# Design review: a minibinder for the bS18 alanine N-acetyltransferase

The target is the gammaproteobacterial [ribosomal protein bS18]-alanine N-acetyltransferase: MYSGELALKFLPMQAADIDVVIKNERRAYSHPWTEGIFRDCLASGNECWMLKVADRVVGHAILSMGAGESHLLNICVNPEFQGQGFGERLLVHIVERAGVNHCSCVFLEVRASNLTAYKLYERQGFTEIGIRKNYYPGHMGAEDALVLVKELILE

The starting binder is a 70-residue miniprotein: DEISFDEEARKFTFDADIDEKAIKKFADYLEENGFEVELIDRKEFILIRFYNKEGKKFQLYIPKNKYYLQ

Structure prediction before any mutation:
């Protein structure tokens, strides 16, 4: 769990940050987003955030909002910094951003096998509302996505 | 090619490759069964928002892009 002695900053992602974001993404995931996907997210008016500890980018997250709803498209913690509560800090920040923008909920997908992420979402008030069968690629074949939602208490 | 909905559990099951025809068919089915239905088509997703006769809200969020949380 995070000790709290280092300065934490949430900063909007900019094009110049994409190189470091991609390095973290590639280290964290077997099927990382491409550079093009990140650039498209920046260009499309999504909220693209970085979490920095001192001078280092420890994680990032992408939030899409529309029609009073929101969708957490991507959340990633640099593997060197995992297990220290930074995923929770990122998620709490994203939920706060959705609330400030008057969204009534936050949706996300998670691999059925990703128990660590699922437990984090559950602790943060997300509930499972569905299964999208064979959504995620995998080396051993496709994997189901669990669809989760957090309802927000507006204002 | 279809959406399964369990109202008591508030839970949906659907295929990754579900298309707009199947979504429309589901919306029509809901309307035939007394739900008020709203389809919201956005760049990143399709949202099916519907209400039963008691006014209880249900939402199904169908991403259009395969953004993987990896």
């Amino acid at each position: 769990m995070y000790s709290g002695e280092l300065a934490l900053k949430f900063l909007p992602m900019q094009a110049a940050d994409i190189d470091v974001v991609i390095k973290n993404e590639r280290r964290a995931y077997s099927h990382p987003w491409t550079e093009g996907i990140f650039r498209d997210c920046l260009a499309s008016g999504n909220e693209c955030w970085m979490l920095k500890v001192a001078d280092r980018v420890v994680g990032h997250a992408i939030l899409s909002m529309g029609a009073g709803e929101s969708h957490l498209l991507n959340i990633c913690v640099n593997p060197e910094f995992q297990g220290q509560g930074f995923g929770e800090r990122l998620l709490v920040h994203i939920v706060e951003r959705a609330g400030v923008n008057h969204c009534s909920c936050v949706f996300l997908e998670v691999r059925a096998s990703n128990l660590t992420a699922y437990k984090l979402y559950e602790r943060q008030g997300f509930t499972e509302i569905g299964i999208r069968k064979n959504y995620y690629p995998g080396h051993m074949g496709a994997e189901d996505a669990l669809v989760l939602v957090k309802e927000l208490i507006l204002e | 090619d279809e959406i399964s909905f369990d109202e008591e559990a508030r839970k949906f099951t659907f295929d990754a490759d579900i298309d707009e025809k199947a979504i429309k068919k589901f919306a029509d089915y809901l309307e035939e069964n007394g739900f008020e239905v709203e389809l919201i088509d956005r760049k990143e997703f399709i949202l099916i928002r519907f209400y039963n006769k008691e006014g209880k809200k249900f939402q199904l969020y169908i991403p259009k892009n395969k953004y993987y949380l990896q």

The site has three parts. The binder's second strand pairs with the target's backbone from Ile129 to Lys133. The binder's fourth and fifth strands face the target's sheet at Glu69, His71 and Phe107. Its C-terminal tail reaches among the target's Glu25, Tyr29, Trp33 and Tyr135 to Pro137.

All structures and binding outcomes here are computed predictions, not measurements. Each variant is compared with the parent sequence, the best design up to that point.

## 1. Phe12Glu

Phe12Glu is predicted to impair binding severely. Binder residue 12 lies in the pairing strand, forming backbone hydrogen bonds with the target's Ile129 and Ile131. With glutamate, the binder has no reliable placement. Since those bonds need no particular side chain, the ring may matter indirectly, by supporting the fold that presents the strand.

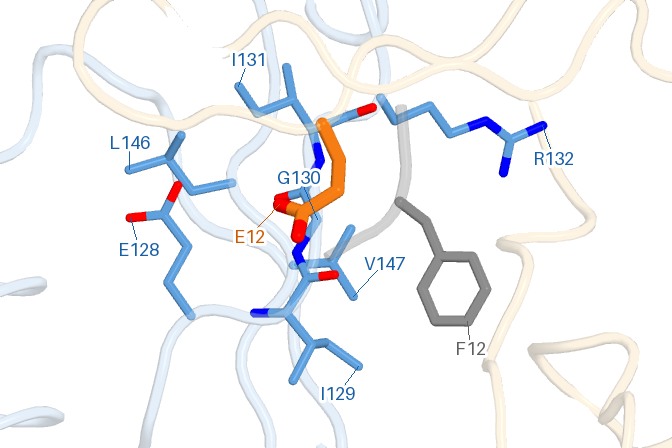
Phe12Glu overlaid on the parent's pose near the target's Ile129 and Ile131, with the old side chain gray, the new one orange and target residues blue. The close-ups each come from a single predicted structure, whose polar contacts are dashed; only those that persist from model to model count as bonds in the text.

## 2. Asp15Glu + Ile62Lys + Pro63Tyr

With Asp15Glu + Ile62Lys + Pro63Tyr, predicted binding is far weaker. In the parent, Asp15 and Ile62 only graze the target around Arg132, while Pro63 rests on the target's His71 and bonds to Arg132 through its backbone. The variant yields no dependable complex. A charge replacing a hydrophobic strand residue could disturb the fold, but no edit can be singled out.

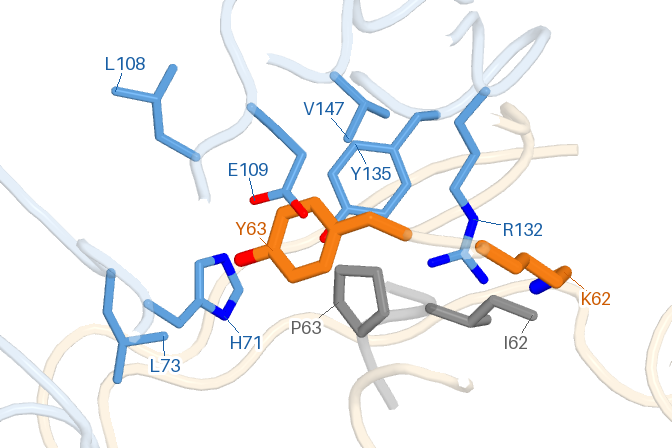
Pro63Tyr and Ile62Lys overlaid on the parent's pose near the target's His71, Leu73 and Arg132.

## 3. Ala16Pro

Ala16Pro is predicted to improve binding greatly. Position 16 sits in the loop after the pairing strand. Proline, lacking an amide hydrogen, gives up alanine's backbone bond with the target's Lys133. It keeps the bond to Arg132 and extends the contact with Tyr135 to Lys133 and Asn134. Elsewhere, the binder's Lys57 and Gln59 reach the target's Glu151. The ring probably stiffens the loop in a shape that fits this surface. Pro16 enters the parent sequence.

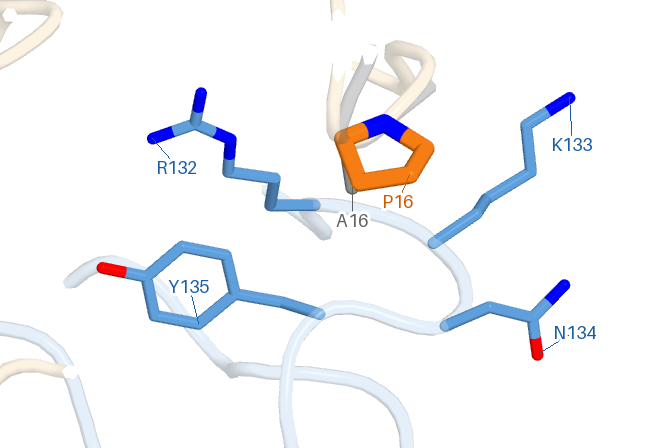
Ala16Pro beside the target's Arg132, Lys133, Asn134 and Tyr135.

## 4. Gln59Lys

Gln59Lys is predicted to be very damaging. On the fifth strand, glutamine lies against the target's Phe107 and hydrogen-bonds to Glu151. Lysine forms a salt bridge with Glu151 but leaves Phe107, and the binder's Lys57 loses its own bridge to Glu151. The new ion pair thus seems merely to replace an existing one, while the binder's Tyr61 also loses its packing against the target's His71.

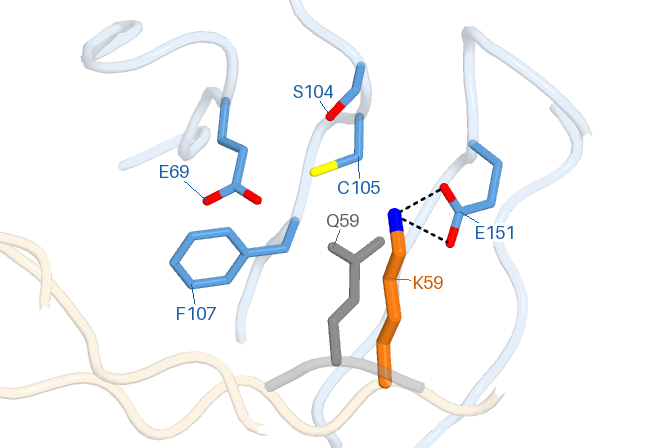
Gln59Lys with the target's Glu69, Phe107 and Glu151.

## 5. Tyr68Glu

Predicted binding is weaker with Tyr68Glu. This tail tyrosine nestles against the target's Tyr135, Tyr136 and Pro137. Glutamate retains only the backbone bond to the target's Trp33, and the binder's Tyr67 slips off that tryptophan. In this parent, the ring appears to help seat the tail.

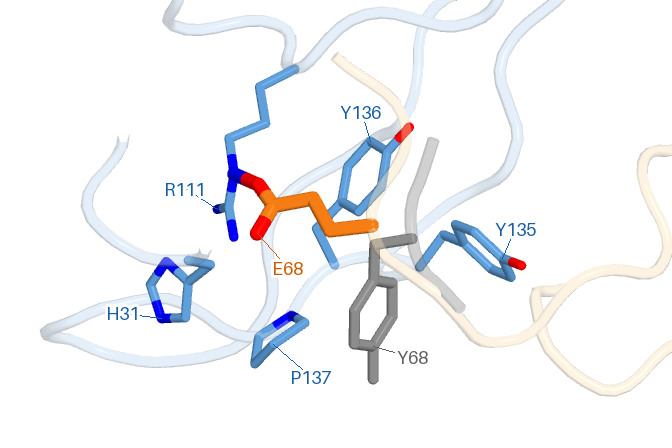
Tyr68Glu near the target's Tyr135, Tyr136 and Pro137.

## 6. Arg49Tyr

Arg49Tyr is predicted to impair binding heavily. From the fourth strand, arginine forms a salt bridge with the target's Glu69. Tyrosine only brushes Glu69, Ser104 and Cys105, and the binder's Gln59 leaves the target's Phe107. The likely cost is a lost charge pairing with no real packing in return.

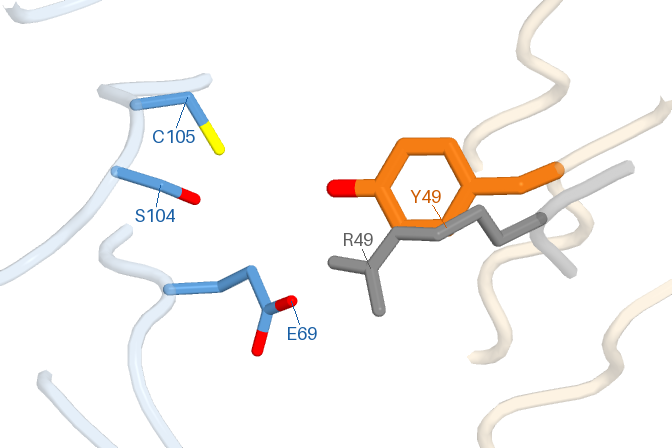
Arg49Tyr facing the target's Glu69, Ser104 and Cys105.

## 7. Gln70His

Gln70His is predicted to be tolerated, leaving binding about unchanged. The terminal glutamine hydrogen-bonds to the target's Glu25 and fits against Tyr29 and Trp33. Histidine preserves these contacts and adds hydrogen bonds to Trp33 and Asn74, but neighbouring tail residues lose some packing. The gains and losses seem to cancel, and the parent keeps Gln70.

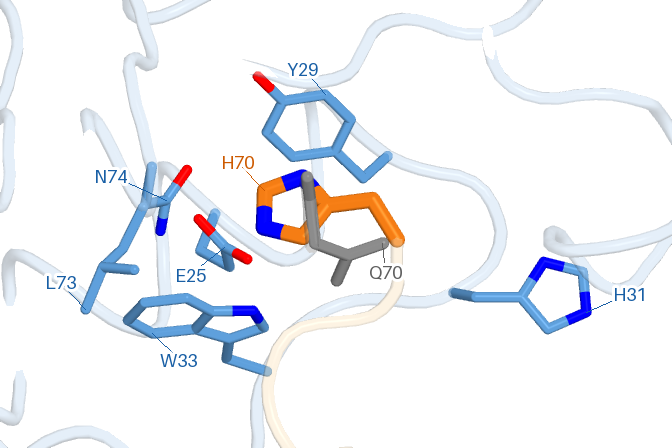
Gln70His among the target's Glu25, Tyr29, Trp33 and Asn74, with the old binder laid onto the new pose.

## 8. Lys11Arg + Tyr61Phe + Tyr67Leu

Lys11Arg + Tyr61Phe + Tyr67Leu makes no clear difference to predicted binding. Arg11 preserves the pairing strand's salt bridge to the target's Glu128. Phe61 stays against the target's His71 and Phe107 and adds Glu69. In the tail, Leu67 largely gives up tyrosine's contacts with the target's Trp33 and Ile37. The edits may be individually neutral or may offset one another. None is carried forward.

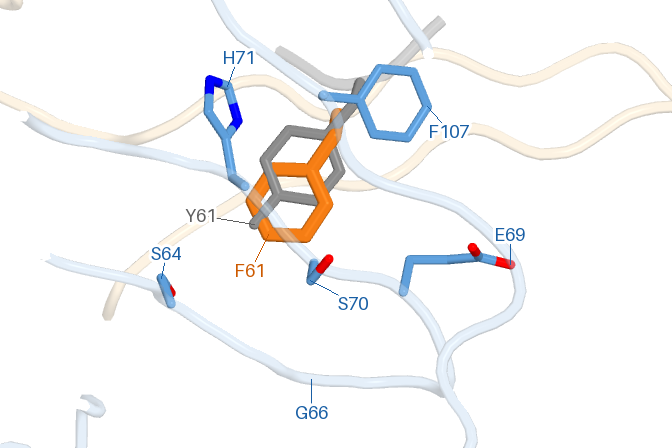
Tyr61Phe against the target's Glu69, His71 and Phe107.

## 9. Tyr61Phe + Pro63Arg + Tyr68Glu

Tyr61Phe + Pro63Arg + Tyr68Glu is predicted to be advantageous. Phe61 again adds contact with the target's Glu69. Where proline lies against the target's His71, the longer Arg63 also reaches Leu73 and hydrogen-bonds to Ser64. Glu68 now retains the contacts with the target's Tyr135 to Pro137 that it loses in variant 5, so its effect appears to depend on context.

Arg63 is a plausible contributor, being the one edit absent from earlier variants, but it is not tested alone. All three edits join the parent sequence.

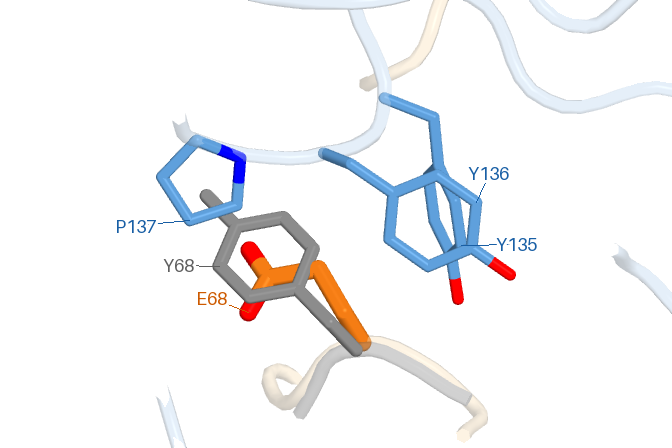
Tyr68Glu alongside the target's Tyr135, Tyr136 and Pro137.

## 10. Glu44Asp + Tyr67Arg + Leu69Ser

Glu44Asp + Tyr67Arg + Leu69Ser is predicted to impair binding. Binder loop residue 44 has little contact before or after. Arg67 abandons tyrosine's place on the target's Trp33 and Ile37. Ser69 trades leucine's packing against the target's His71 and Leu73, and its backbone bonds to Tyr135 and Tyr136, for a bond to the His31 backbone. Together, the polar replacements probably loosen the tail's hydrophobic grip.

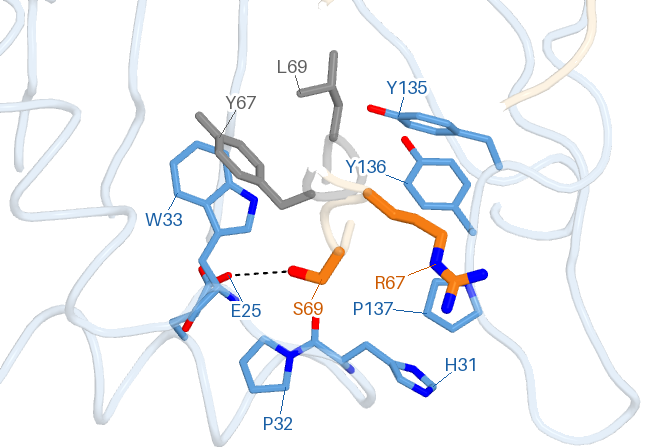
Leu69Ser and Tyr67Arg near the target's His31, Trp33 and Tyr135, with the old binder laid onto the new pose.

## 11. Gln70Arg

Predicted binding is much weaker with Gln70Arg. Arginine stays near the target's Tyr29 and Asn74 but loses glutamine's bond to Glu25 and its contact with Trp33, both of which histidine preserves in variant 7. The binder's Glu68 also leaves the target's Tyr135 and Tyr136. Despite the nearby acid, this pocket seems to suit a compact polar side chain better than a long cation.

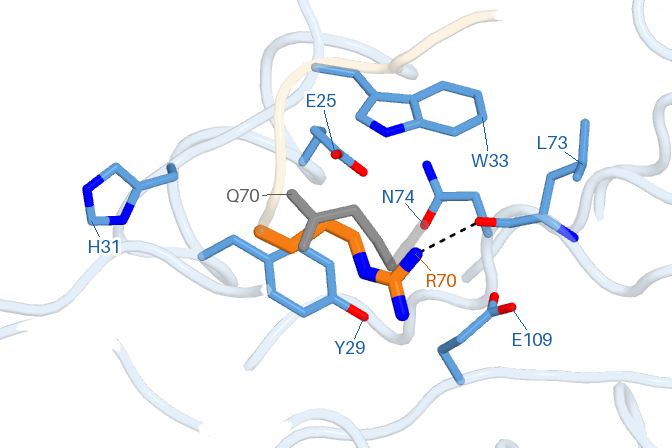
Gln70Arg among the target's Glu25, Tyr29, Trp33 and Asn74, with the old binder laid onto the new pose.

## 12. Glu44His + Arg63Asn + Gln70Lys

Glu44His + Arg63Asn + Gln70Lys is predicted to be highly damaging. The binder cannot be placed with any certainty, so the new contacts are unknown. Glu44 is peripheral, but Asn63 may be too short to reproduce arginine's reach to the target's Ser64 and Leu73, and Lys70 puts another long cation at the terminus. Their separate effects remain unresolved.

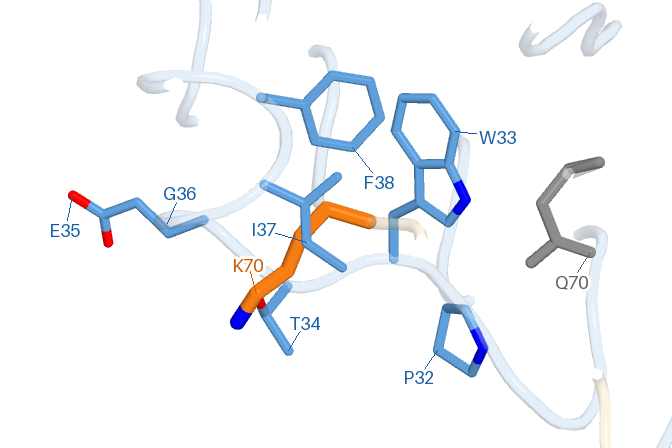
Gln70Lys overlaid on the parent's pose near the target's Pro32, Trp33 and Ile37.

## 13. Phe12Ser

With Phe12Ser, predicted binding is far weaker. As with glutamate, no trustworthy complex emerges, although serine could in principle make the same backbone bonds to the target's Ile129 and Ile131. Serine is uncharged, so the shared problem is probably the missing hydrophobic ring.

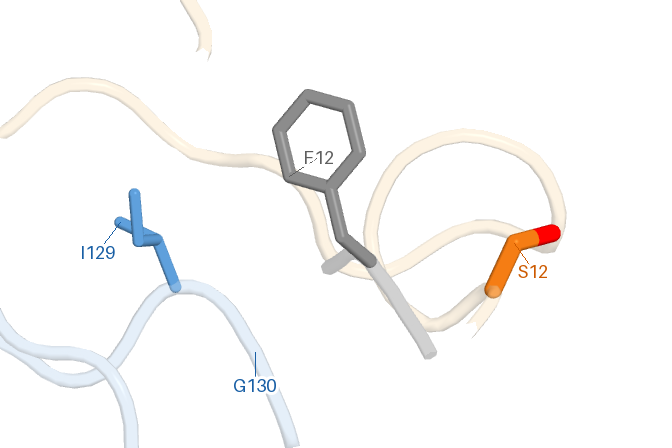
Phe12Ser overlaid on the parent's pose beside the target's Ile129 and Gly130.

## 14. Gln59Tyr + Phe61Tyr + Tyr67Arg

Gln59Tyr + Phe61Tyr + Tyr67Arg is predicted to impair binding. Tyr59 leaves the target's Glu69 for Cys105, Phe107, Val149 and Glu151. Tyr61 gains a hydrogen bond to the target's His71, and Arg67 swaps Trp33 and Ile37 for a salt bridge with Asp40. However, the binder shifts: its Phe14 loses packing against the target's Ile131 and Val147, and Pro16 loses its bond to Arg132. The new contacts apparently come at the expense of the pairing region.

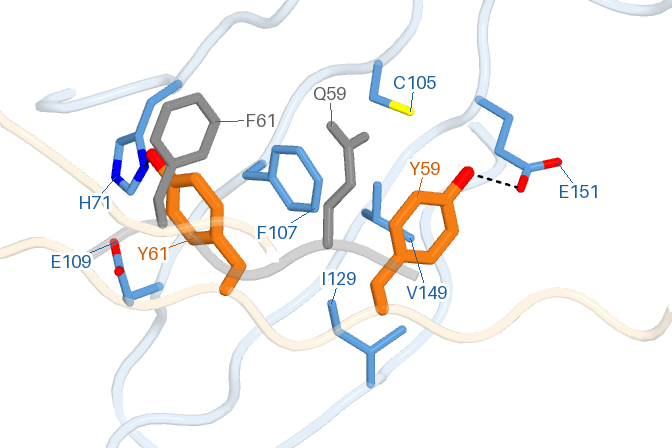
Gln59Tyr and Phe61Tyr over the target's His71, Phe107, Val149 and Glu151.

## 15. Phe61Arg

Phe61Arg is predicted to improve binding. Arginine keeps the ring's contacts with the target's His71 and Phe107 and touches Ser70 in place of Glu69. The binder's Gln59 returns to Phe107, while Lys57 loses its bridge to Glu69. Arginine's flat guanidinium group can lie against aromatic rings, and its charge may suit the acidic surroundings. It forms no salt bridge, though, so the contacts explain the gain only partly. Arg61 joins the parent sequence.

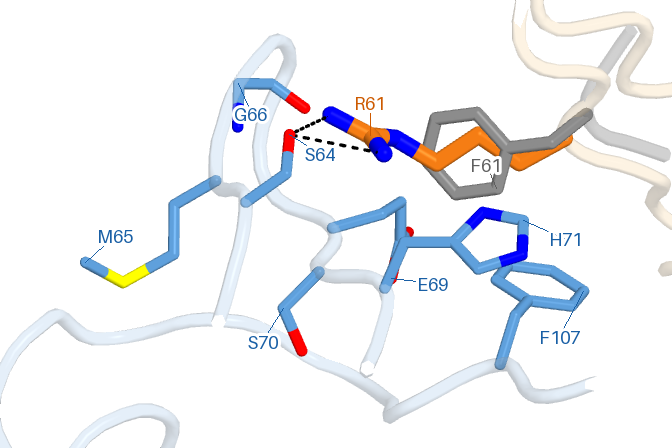
Phe61Arg against the target's Ser70, His71 and Phe107.

## 16. Ile18Ala + Leu60Ala + Arg61Glu

Ile18Ala + Leu60Ala + Arg61Glu is predicted to be severely damaging. Loop residue Ile18 and strand residue Leu60 have only marginal target contact, so trimming them may chiefly weaken the binder's core. Glu61 still meets the target's His71 and Phe107 and hydrogen-bonds to His71, but brings negative charge near Glu69. The binder's Phe14 and Pro16 lose the same contacts as in variant 14. Either core loss or charge reversal could be responsible.

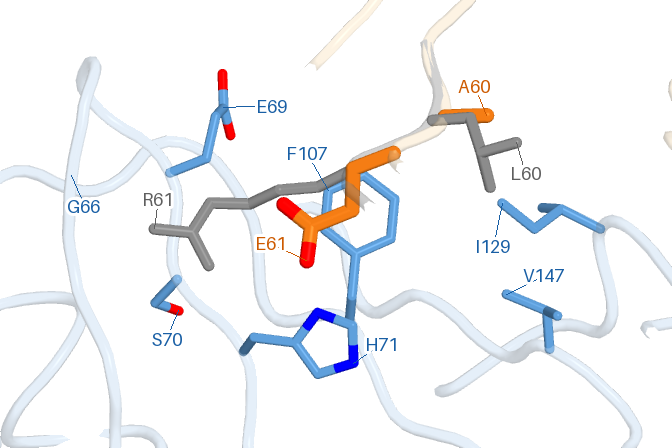
Arg61Glu and Leu60Ala near the target's Glu69, His71 and Phe107.

## The resulting design

The best design overall is variant 15: DEISFDEEARKFTFDPDIDEKAIKKFADYLEENGFEVELIDRKEFILIRFYNKEGKKFQLRIRKNKYELQ

It differs from the start by Ala16Pro + Tyr61Arg + Pro63Arg + Tyr68Glu. Its predicted binding is far stronger, and its interface is modelled with confidence.

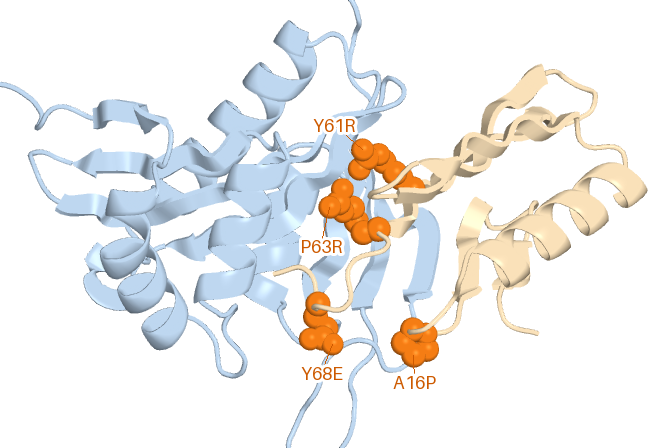
The final complex, with the target pale blue, the binder pale orange and side chains that differ from the start as orange spheres.

## What this target wants

Along the target's Ile129 to Lys133 edge, the predictions favor an intact paired strand. Binder Phe12 probably supports it, Phe14 lies against the target's Ile131 and Val147, and proline at 16 fits the adjoining loop. Lysine or arginine at 11 pairs with the target's Glu128.

Over the target's sheet, they favor Arg49 opposite Glu69, glutamine at 59, and arginine at 61 against His71 and Phe107. Arg63 reaches the target's Ser64 and Leu73, though its support comes only from a combined variant.

In the tail, they favor keeping Tyr67 and Leu69 against the target's Trp33 and Leu73 respectively, with glutamine or histidine at 70 bonding to Glu25. Glutamate at 68 fares well only alongside the edits at 61 and 63.

The predictions argue against polar residues at 12, tyrosine at 49, lysine at 59 and long cations at 70. More tentatively, they disfavor polar replacements at 67 and 69, and new contacts that pull Phe14 and Pro16 away from the target.